# Mutational refinement of a nanobody against an ATP synthase epsilon chain

The target is the ATP synthase epsilon chain from Pseudobdellovibrionaceae, possibly a single domain of it. The epsilon chain belongs to the rotating central stalk of the enzyme.

Target sequence: MFKLNFATPDKKVVTDMELEEITLPAFSGELNVLPGHSPLMTTLEAGILKYRLKNGQTDKVAISWGYCQISTEAVNVLAETAVHADEIEVKVVEEHLKQFENKLATESLDEVDWEKTRHEIGRLKAEIDLVGENKKH

The binder is a nanobody of 119 residues, numbered here sequentially along the chain and not by an antibody scheme.

Starting binder sequence: QVQLQESGGGLVQAGGSLRLSCAASGSDLIVLEGGWYRQAPGKLRELVAAIDINGATKYADSVKGRFTISRDNAKNTVYLQMNSLKAEDTAVYYCNAGILVDDKPKFYWGQGTQVTVSS

A model of the two together, with the target as the first chain:
Amino acid sequence: MFKLNFATPDKKVVTDMELEEITLPAFSGELNVLPGHSPLMTTLEAGILKYRLKNGQTDKVAISWGYCQISTEAVNVLAETAVHADEIEVKVVEEHLKQFENKLATESLDEVDWEKTRHEIGRLKAEIDLVGENKKH
Amino acid sequence: QVQLQESGGGLVQAGGSLRLSCAASGSDLIVLEGGWYRQAPGKLRELVAAIDINGATKYADSVKGRFTISRDNAKNTVYLQMNSLKAEDTAVYYCNAGILVDDKPKFYWGQGTQVTVSS
């Protein structure tokens, strides 16, 4: 059996469900995983994670960052944050994105503030992209 | 407590080479991803190179063919070999690593090391 486990520190999104297909925003680009995929570990960048379970359930989730471990038995995903499209207030996300992009462009940031700002920009862009995909039907 | 220790910076003549090292210390950590960023005075910080846990790499266009990133998982260390250095490579270089400790992935930064390339 090839299973999916997908969680954040705050919640379990999928627990031990039989997986048909998952698409991940991995370090080297989009990674598509099917049963029989070779073992692999990779980091995940901010982006859209998509999966289909054998029971027919499908989902799309915006993630901020994370990692993925693929074994012969499972795909295990741990993301820092995970949000569905119905949790996203687009106007608020767009305003926050504008604020962070402006901060990055106009200030000399130390490395901690720079990393936080870059990280938030990536997260917010993934959320906007997810809302755009869901509007396509 | 996770700490990144950078070393290997300094003054070098144009055309020369330096090797930067970034060692992660702490108990029971896994370095998921490592990389180097740089910032010259008056410029935005930019990615120089990154390497993931599998050895896949990314490079800025300005350093391709001259810089090589590598990692030693046994030592939790990421290296940047910088060859054919140019004056425009002068910057503070920052190590960055995404590290898993206690099932919590988090990014860490080094203190920065100055690289100065004289003509």
């Amino acid at each position: 059996m090839f299973k999916l486990n997908f969680a954040t520190p705050d919640k379990k999104v999928v627990t031990d469900m039989e997986l048909e297909e998952i698409t991940l925003p991995a370090f080297s680009g989009e990674l598509n995983v099917l049963p029989g995929h070779s073992p692999l570990m990779t980091t995940l960048e901010a982006g859209i994670l998509k999966y289909r379970l054998k029971n027919g359930q499908t989902d799309k989730v915006a993630i901020s960052w994370g990692y993925c471990q693929i074994s012969t038995e499972a795909v295990n995903v741990l993301a820092e944050t995970a949000v569905h499209a119905d949790e996203i207030e687009v106007k608020v996300v767009e305003e926050h994105l504008k604020q962070f992009e402006n901060k990055l462009a106009t200030e000399s940031l130390d490395e901690v503030d720079w990393e936080k700002t870059r990280h938030e920009i990536g997260r917010l862009k993934a959320e906007i992209d997810l809302v755009g995909e869901n509007k396509k039907h | 407590q996770v700490q990144l220790q950078e070393s290997g910076g300094g003054l070098v003549q144009a055309g020369g080479s330096l090797r930067l090292s970034c060692a992660a210390s702490g108990s029971d950590l896994i370095v998921l991803e490592g990389g180097w960023y740089r910032q010259a005075p008056g410029k935005l910080r930019e990615l120089v190179a990154a390497i993931d846990i599998n050895g896949a790499t990314k490079y800025a266009d300005s350093v391709k063919g001259r810089f090589t990133i590598s990692r030693d998982n046994a030592k939790n260390t990421v290296y940047l070999q910088m060859n054919s250095l140019k004056a425009e490579d002068t910057a503070v270089y920052y190590c960055n690593a995404g590290i898993l400790v206690d099932d919590k992935p988090k990014f860490y930064w080094g203190q920065g090391t100055q690289v100065t390339v004289s003509s």

The structures described here are computed, and so is every binding effect: each is a prediction, not a measurement. The starting design has no reliably modelled position on the target, so none of its residues can be assigned a partner. Each round mutates the working design, which is replaced only when a variant is predicted to bind better.

## 1. Leu32Asn and Ile53Lys

The first round replaces a hydrophobic residue in each of two loops, with Leu32Asn in CDR1 and Ile53Lys in CDR2. The affinity conferred by the pair is predicted to trail that of the starting design. Neither the old side chains nor the new ones have a dependable placement on the target. Both mutations exchange a greasy side chain for a polar or charged one, but without a trustworthy interface the contacts cannot explain the result. The starting design remains the working design.

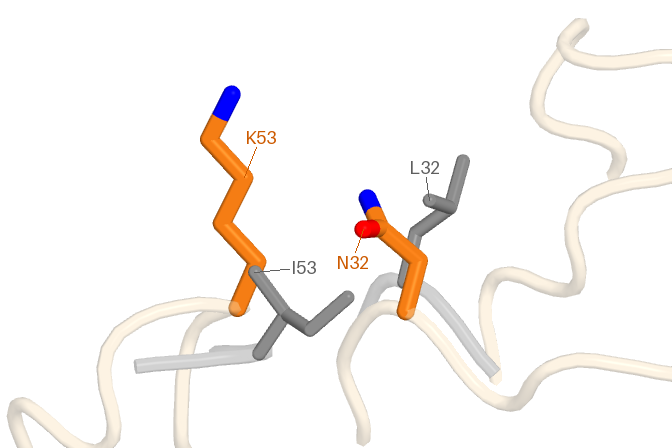
Close-up of Leu32Asn and Ile53Lys, the old binder laid onto the new pose, with old side chains gray and new ones orange; target residues are blue in this series, but none is close enough to be drawn here. Only one of the repeated predictions is pictured each time, with dashes for its possible hydrogen bonds; the text counts only contacts that most of the models share.

## 2. Thr57Tyr and Asp103Gly

This round combines Thr57Tyr in CDR2 with Asp103Gly in CDR3. With both in the binder, it is likely a better binder than the working design. The starting residues have no dependable placement, whereas the variant settles into one: Tyr57 lies at the edge of the target's Phe27, and Gly103 makes a marginal contact with the target's Leu78. An aromatic ring is a natural neighbor for Phe27, and removing a negative charge beside Leu78 plausibly helps, though the two effects cannot be separated. Both mutations are carried forward.

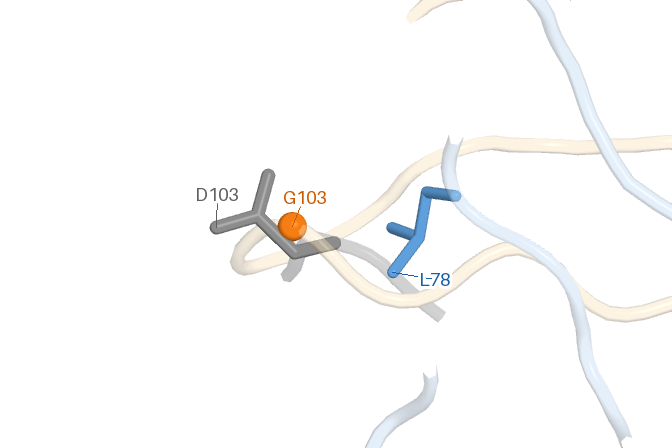
Close-up of Asp103Gly, with the target's Leu78 drawn.

## 3. Asn96Gln and Ile99Thr

Two CDR3 positions change together, Asn96Gln and Ile99Thr. Binding by the double variant is predicted to trail that of the working design. In that design neither Asn96 nor Ile99 holds a lasting contact with the target, and in the variant neither replacement can be placed with assurance. The loss therefore cannot be traced to a broken contact. The mutations may disturb the loop itself, but that is conjecture. The working design keeps Asn96 and Ile99.

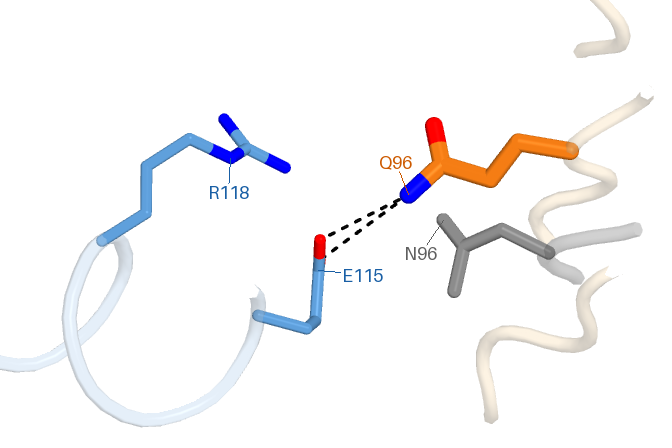
Close-up of Asn96Gln, with the target's Glu115 and Arg118 drawn.

## 4. Lys106Tyr

A single CDR3 mutation, Lys106Tyr, is tested alone. With it introduced, the predicted affinity of the binder for the target falls. Lys106 has only a fleeting contact with the target's Trp65, and the tyrosine has no dependable placement at all. Tyrosine could in principle suit an aromatic neighbor, so the lost contact is too slight to account for the outcome. What the round does show is that lysine is the better predicted choice of the two, and it stays.

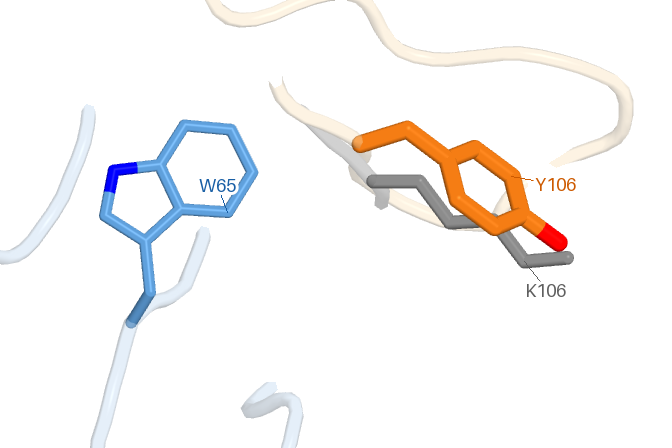
Close-up of Lys106Tyr, with the target's Trp65 drawn.

## 5. Asn54Ile, Pro105Ile and Phe107Thr

Three mutations arrive together: Asn54Ile in CDR2, and Pro105Ile and Phe107Thr in CDR3. On the computed evidence, the set appears to compromise binding severely. In the working design, the side chain of Asn54 hydrogen-bonds to the backbone of the target's Met41, while Pro105 and Phe107 both rest against the target's Trp65. None of the three replacements has a trustworthy position. Isoleucine cannot form a side-chain hydrogen bond, and threonine lacks the aromatic ring of phenylalanine, which probably contributes to the loss. The shares of the three mutations remain unknown, and all are dropped.

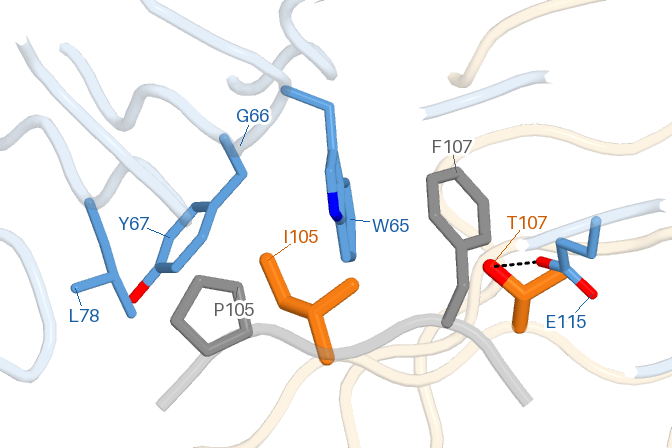
Close-up of Pro105Ile and Phe107Thr, with the target's Trp65, Gly66, Tyr67, Leu78 and Glu115 drawn.

## 6. Tyr57Asp, Ile99Leu and Gly103Ser

This round places Tyr57Asp in CDR2 alongside Ile99Leu and Gly103Ser in CDR3. The bottom line on the trio is poorer predicted binding. Tyr57 and Gly103 touch the target only lightly, at Phe27 and Leu78 respectively, and Ile99 has no lasting partner. After the mutations, no reliable placement remains for any of the three. Aspartate brings a negative charge and no ring to the neighborhood of Phe27, a likely handicap, but the round does not isolate it. The working design is unchanged.

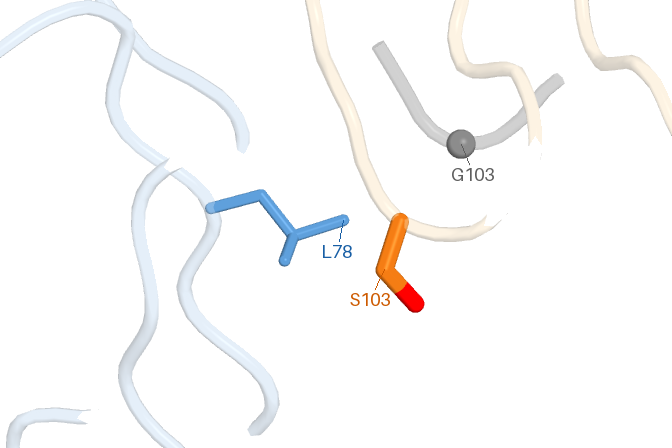
Close-up of Gly103Ser, with the target's Leu78 drawn.

## 7. Ala50Gly and Lys58Arg

Two CDR2 mutations are paired here, Ala50Gly and Lys58Arg. The affinity they confer is predicted to trail that of the working design by a wide margin. Ala50 lies against the target's Phe27. Lys58 does more: it touches Phe27, hydrogen-bonds to that residue's backbone and forms a salt bridge with the target's Glu45. In the variant neither position is modelled with confidence. Arginine keeps the positive charge, so charge alone does not appear to secure this corner, although the simultaneous loss of alanine's methyl group clouds the reading. Ala50 and Lys58 are retained.

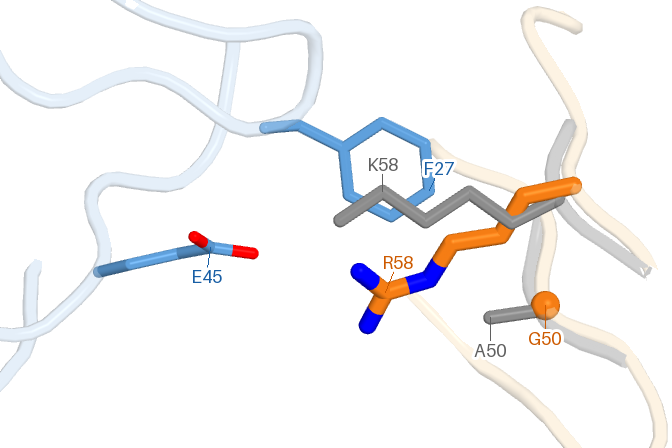
Close-up of Lys58Arg and Ala50Gly, the variant laid onto the earlier design's pose, with the target's Phe27 and Glu45 drawn.

## 8. Ala50Asn and Leu100Glu

Position 50 changes again, now as Ala50Asn, together with Leu100Glu in CDR3. With these mutations in the binder, it is likely a far poorer binder than the working design. Ala50 contacts the target's Phe27 and Leu100 contacts the target's Tyr67, both through nonpolar surface. The replacements are polar and charged, and neither finds a dependable position. The likely reason is that such groups sit poorly against aromatic neighbors, though the round cannot say which mutation costs more. Neither is kept.

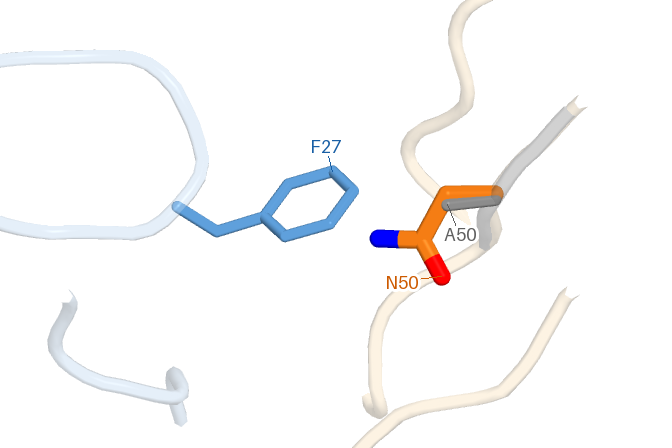
Close-up of Ala50Asn, the variant laid onto the earlier design's pose, with the target's Phe27 drawn.

## 9. Ala56Tyr and Asp102Asn

The next pair is Ala56Tyr in CDR2 and Asp102Asn in CDR3. Binding by this variant is predicted to surpass that of the working design. Ala56 already touches the target's Phe27; the larger tyrosine keeps that contact and adds the target's Ser28. Position 102 has no lasting partner before or after, so its contribution, if any, is not visible in the contacts. The wider reach of Tyr56 may help, but the gain belongs to the pair. Both mutations enter the working design.

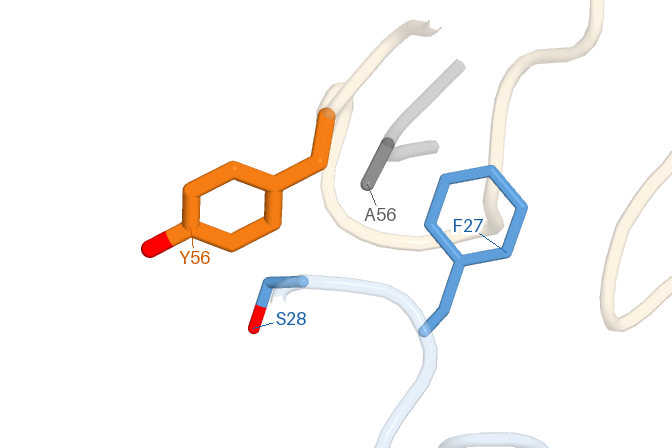
Close-up of Ala56Tyr, with the target's Phe27 and Ser28 drawn.

## 10. Gly98Leu

One CDR3 mutation, Gly98Leu, is made alone. With it introduced, the predicted affinity of the binder for the target rises by a large margin. Gly98 has no side chain and no lasting contact, whereas Leu98 reaches the target's Thr43 and Trp65. Elsewhere, the binder's Phe107 gains contacts with the target's Glu115 and His119, while the binder's Glu33 loses its contact with Thr43. The simplest inference is that leucine supplies hydrophobic surface where glycine offers none. Because the mutation stands alone, the predicted gain can be credited to it. Leu98 is carried forward.

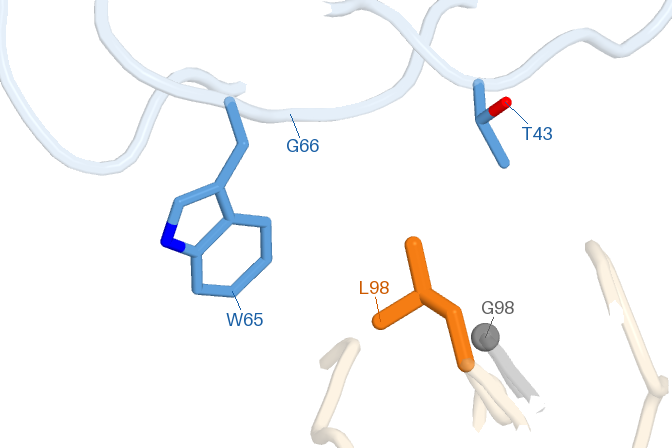
Close-up of Gly98Leu, with the target's Thr43, Trp65 and Gly66 drawn.

## 11. Asp52Trp and Asn54Gly

Two CDR2 positions are altered, Asp52Trp and Asn54Gly. On the computed evidence, the pair appears to compromise binding badly. Asp52 sits against the target's Phe27, and the side chain of Asn54 again hydrogen-bonds to the backbone of the target's Met41. Neither replacement is placed with assurance. Glycine has no side chain with which to replace that hydrogen bond, and this probably counts against it; how much of the loss comes from the bulky tryptophan is unresolved. Asp52 and Asn54 stay.

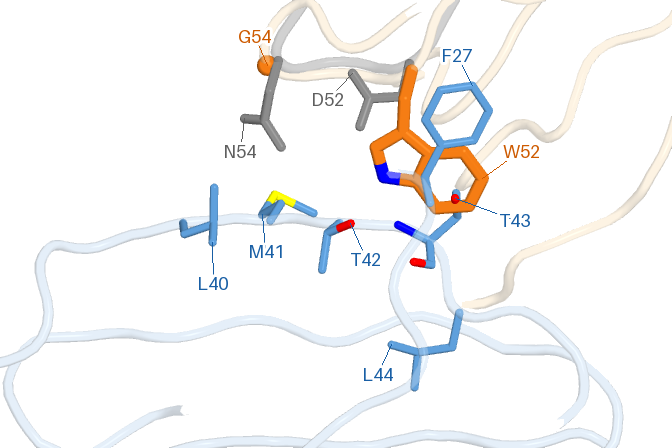
Close-up of Asp52Trp and Asn54Gly, the variant laid onto the earlier design's pose, with the target's Phe27, Leu40, Met41, Thr42, Thr43 and Leu44 drawn.

## 12. Leu100Met

Position 100 in CDR3 returns, this time with the conservative mutation Leu100Met on its own. The bottom line is poorer predicted binding. Leucine and methionine both rest against the target's Tyr67, so the listed contacts do not explain the difference. Methionine is the more flexible side chain, and holding it in place may cost something, but this is only a possibility. Leu100 is retained.

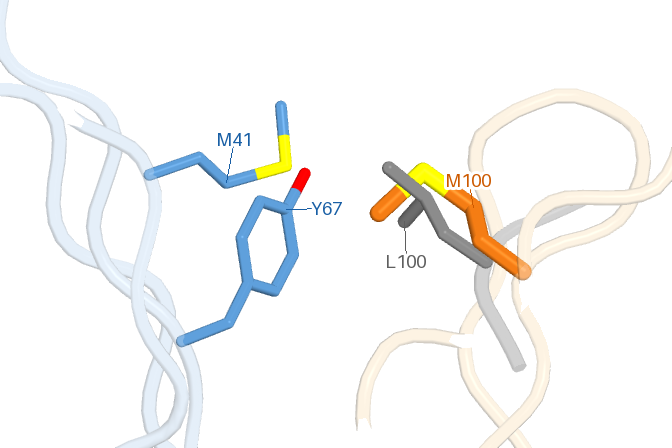
Close-up of Leu100Met, with the target's Met41 and Tyr67 drawn.

## 13. Val31Ile, Glu33Arg and Tyr56Ala

This round joins Val31Ile and Glu33Arg in CDR1 to Tyr56Ala in CDR2, the last restoring the starting residue. The affinity conferred by the three is predicted to exceed that of the working design. Glu33 touches the target's Phe27 and hydrogen-bonds to its Thr43. Arg33 keeps both interactions, adds packing against Thr43 and forms a salt bridge with the target's Glu45. The binder's Asp52 also gains hydrogen bonds to Thr42 and Thr43, while Leu98 gives up its contact with Thr43. Ala56 retains Phe27 but loses Ser28, and position 31 has no lasting partner in either form. Opposite charges at Arg33 and Glu45 offer a plausible reason for the gain, though the mutations are not separated. All three are carried forward.

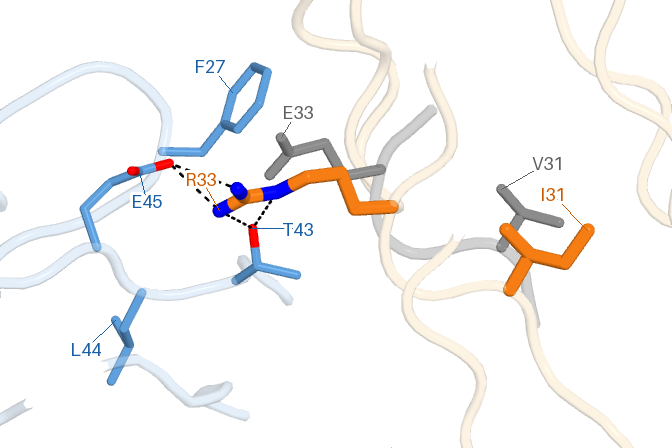
Close-up of Glu33Arg and Val31Ile, with the target's Phe27, Thr43, Leu44 and Glu45 drawn.

## 14. Arg33Gln, Leu98Phe and Phe107His

Three contact positions change at once: Arg33Gln in CDR1, and Leu98Phe and Phe107His in CDR3. With them in the binder, it is likely a poorer binder than the working design. Not every contact suffers. Phe98 keeps the target's Trp65 and adds Thr43 and Gly66, and His107 preserves the contacts of Phe107 with Trp65, Glu115 and His119 while gaining a hydrogen bond to Glu115. Gln33, however, retains only Phe27, and Asp52 loses its hydrogen bonds to Thr42 and Thr43. Uncharged glutamine cannot form the salt bridge with Glu45, which may outweigh the gains. The working design stands.

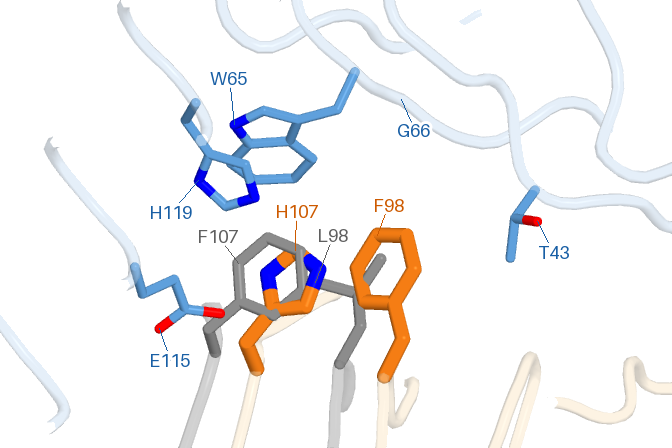
Close-up of Phe107His and Leu98Phe, with the target's Thr43, Trp65, Gly66, Glu115 and His119 drawn.

## 15. Leu32Tyr, Ala50Ile and Ile53Met

This round mutates Leu32Tyr in CDR1 with Ala50Ile and Ile53Met in CDR2. Binding by the triple variant is predicted to trail that of the working design by a wide margin. Leu32 lies against the target's Tyr67, Ala50 against its Phe27 and Ile53 against its Met41. All three replacements lose a dependable placement, even though each is still largely hydrophobic. Size may matter more than polarity here, particularly where isoleucine replaces the small Ala50, but the round cannot assign the fault. None of the mutations is kept.

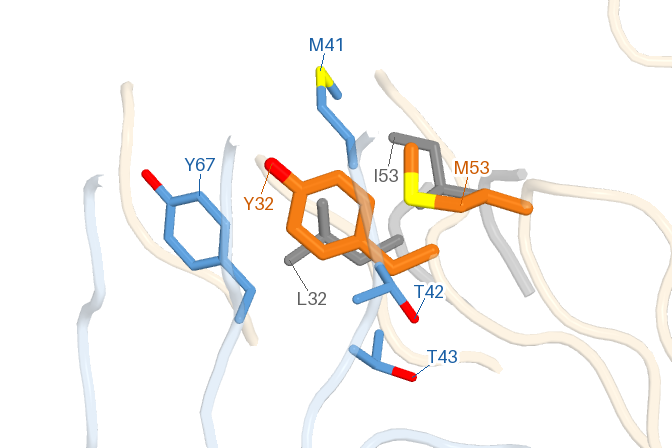
Close-up of Leu32Tyr and Ile53Met, with the target's Met41, Thr42, Thr43 and Tyr67 drawn.

## The final design and what the target favors

The best design overall is the one reached in round 13. It differs from the start by Val31Ile, Glu33Arg, Thr57Tyr, Gly98Leu, Asp102Asn and Asp103Gly, and is predicted to bind far better, with a confidently modelled interface.

Final binder sequence: QVQLQESGGGLVQAGGSLRLSCAASGSDLIILRGGWYRQAPGKLRELVAAIDINGAYKYADSVKGRFTISRDNAKNTVYLQMNSLKAEDTAVYYCNALILVNGKPKFYWGQGTQVTVSS

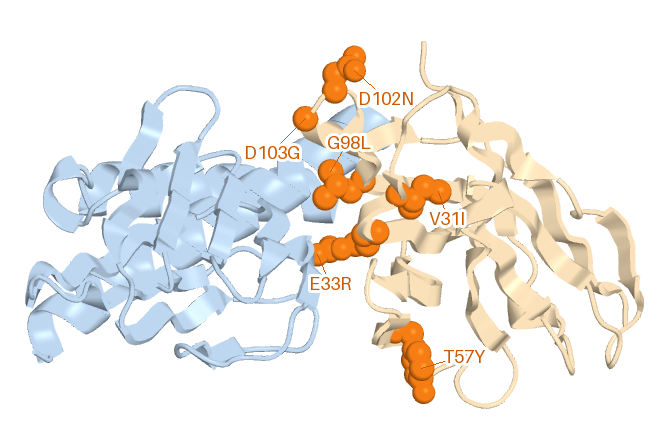
The whole final complex, target pale blue and binder pale orange, with the side chains that differ from the start shown as orange spheres.

The predictions favor a binder that meets two kinds of surface on this target. The first is hydrophobic and aromatic, formed by Phe27, Met41, Trp65, Tyr67 and Leu78. Here the binder wants well-fitted nonpolar side chains: Leu32, Ile53, Leu98, Leu100, Pro105 and Phe107, with the small Ala50 against Phe27. The evidence is firmest at position 98, where leucine alone far surpasses glycine, and at position 100, where leucine alone surpasses methionine. At position 50, glycine, asparagine and isoleucine all accompany large predicted losses, but always alongside other mutations.

The second surface is polar and acidic. Near Glu45 the predictions favor positive charge, from Arg33 and Lys58, although exchanging that lysine for arginine, together with Ala50Gly, is unfavorable. Asp52 and Asn54 are best left to hydrogen-bond with the strand residues Met41 to Thr43. On the helices, the framework residues Tyr37, Arg45, Tyr94 and Trp109 engage Glu111, Trp114 and Glu115, with Arg45 forming a salt bridge to Glu111. None of these four is mutated, so their importance is inferred from contacts alone.

Some positions call for restraint. Lys106 is predicted to be better than tyrosine despite its slight contact, and changes at Asn96 and Ile99 accompany losses that the contacts leave unexplained. Position 56 remains open, since tyrosine and alanine each appear in an improved combination. Overall, the predictions advise against placing acidic groups beside the aromatic patch, removing the hydrogen-bonding side chain at position 54, or enlarging Ala50, and they suggest testing the bundled mutations singly before any one is trusted.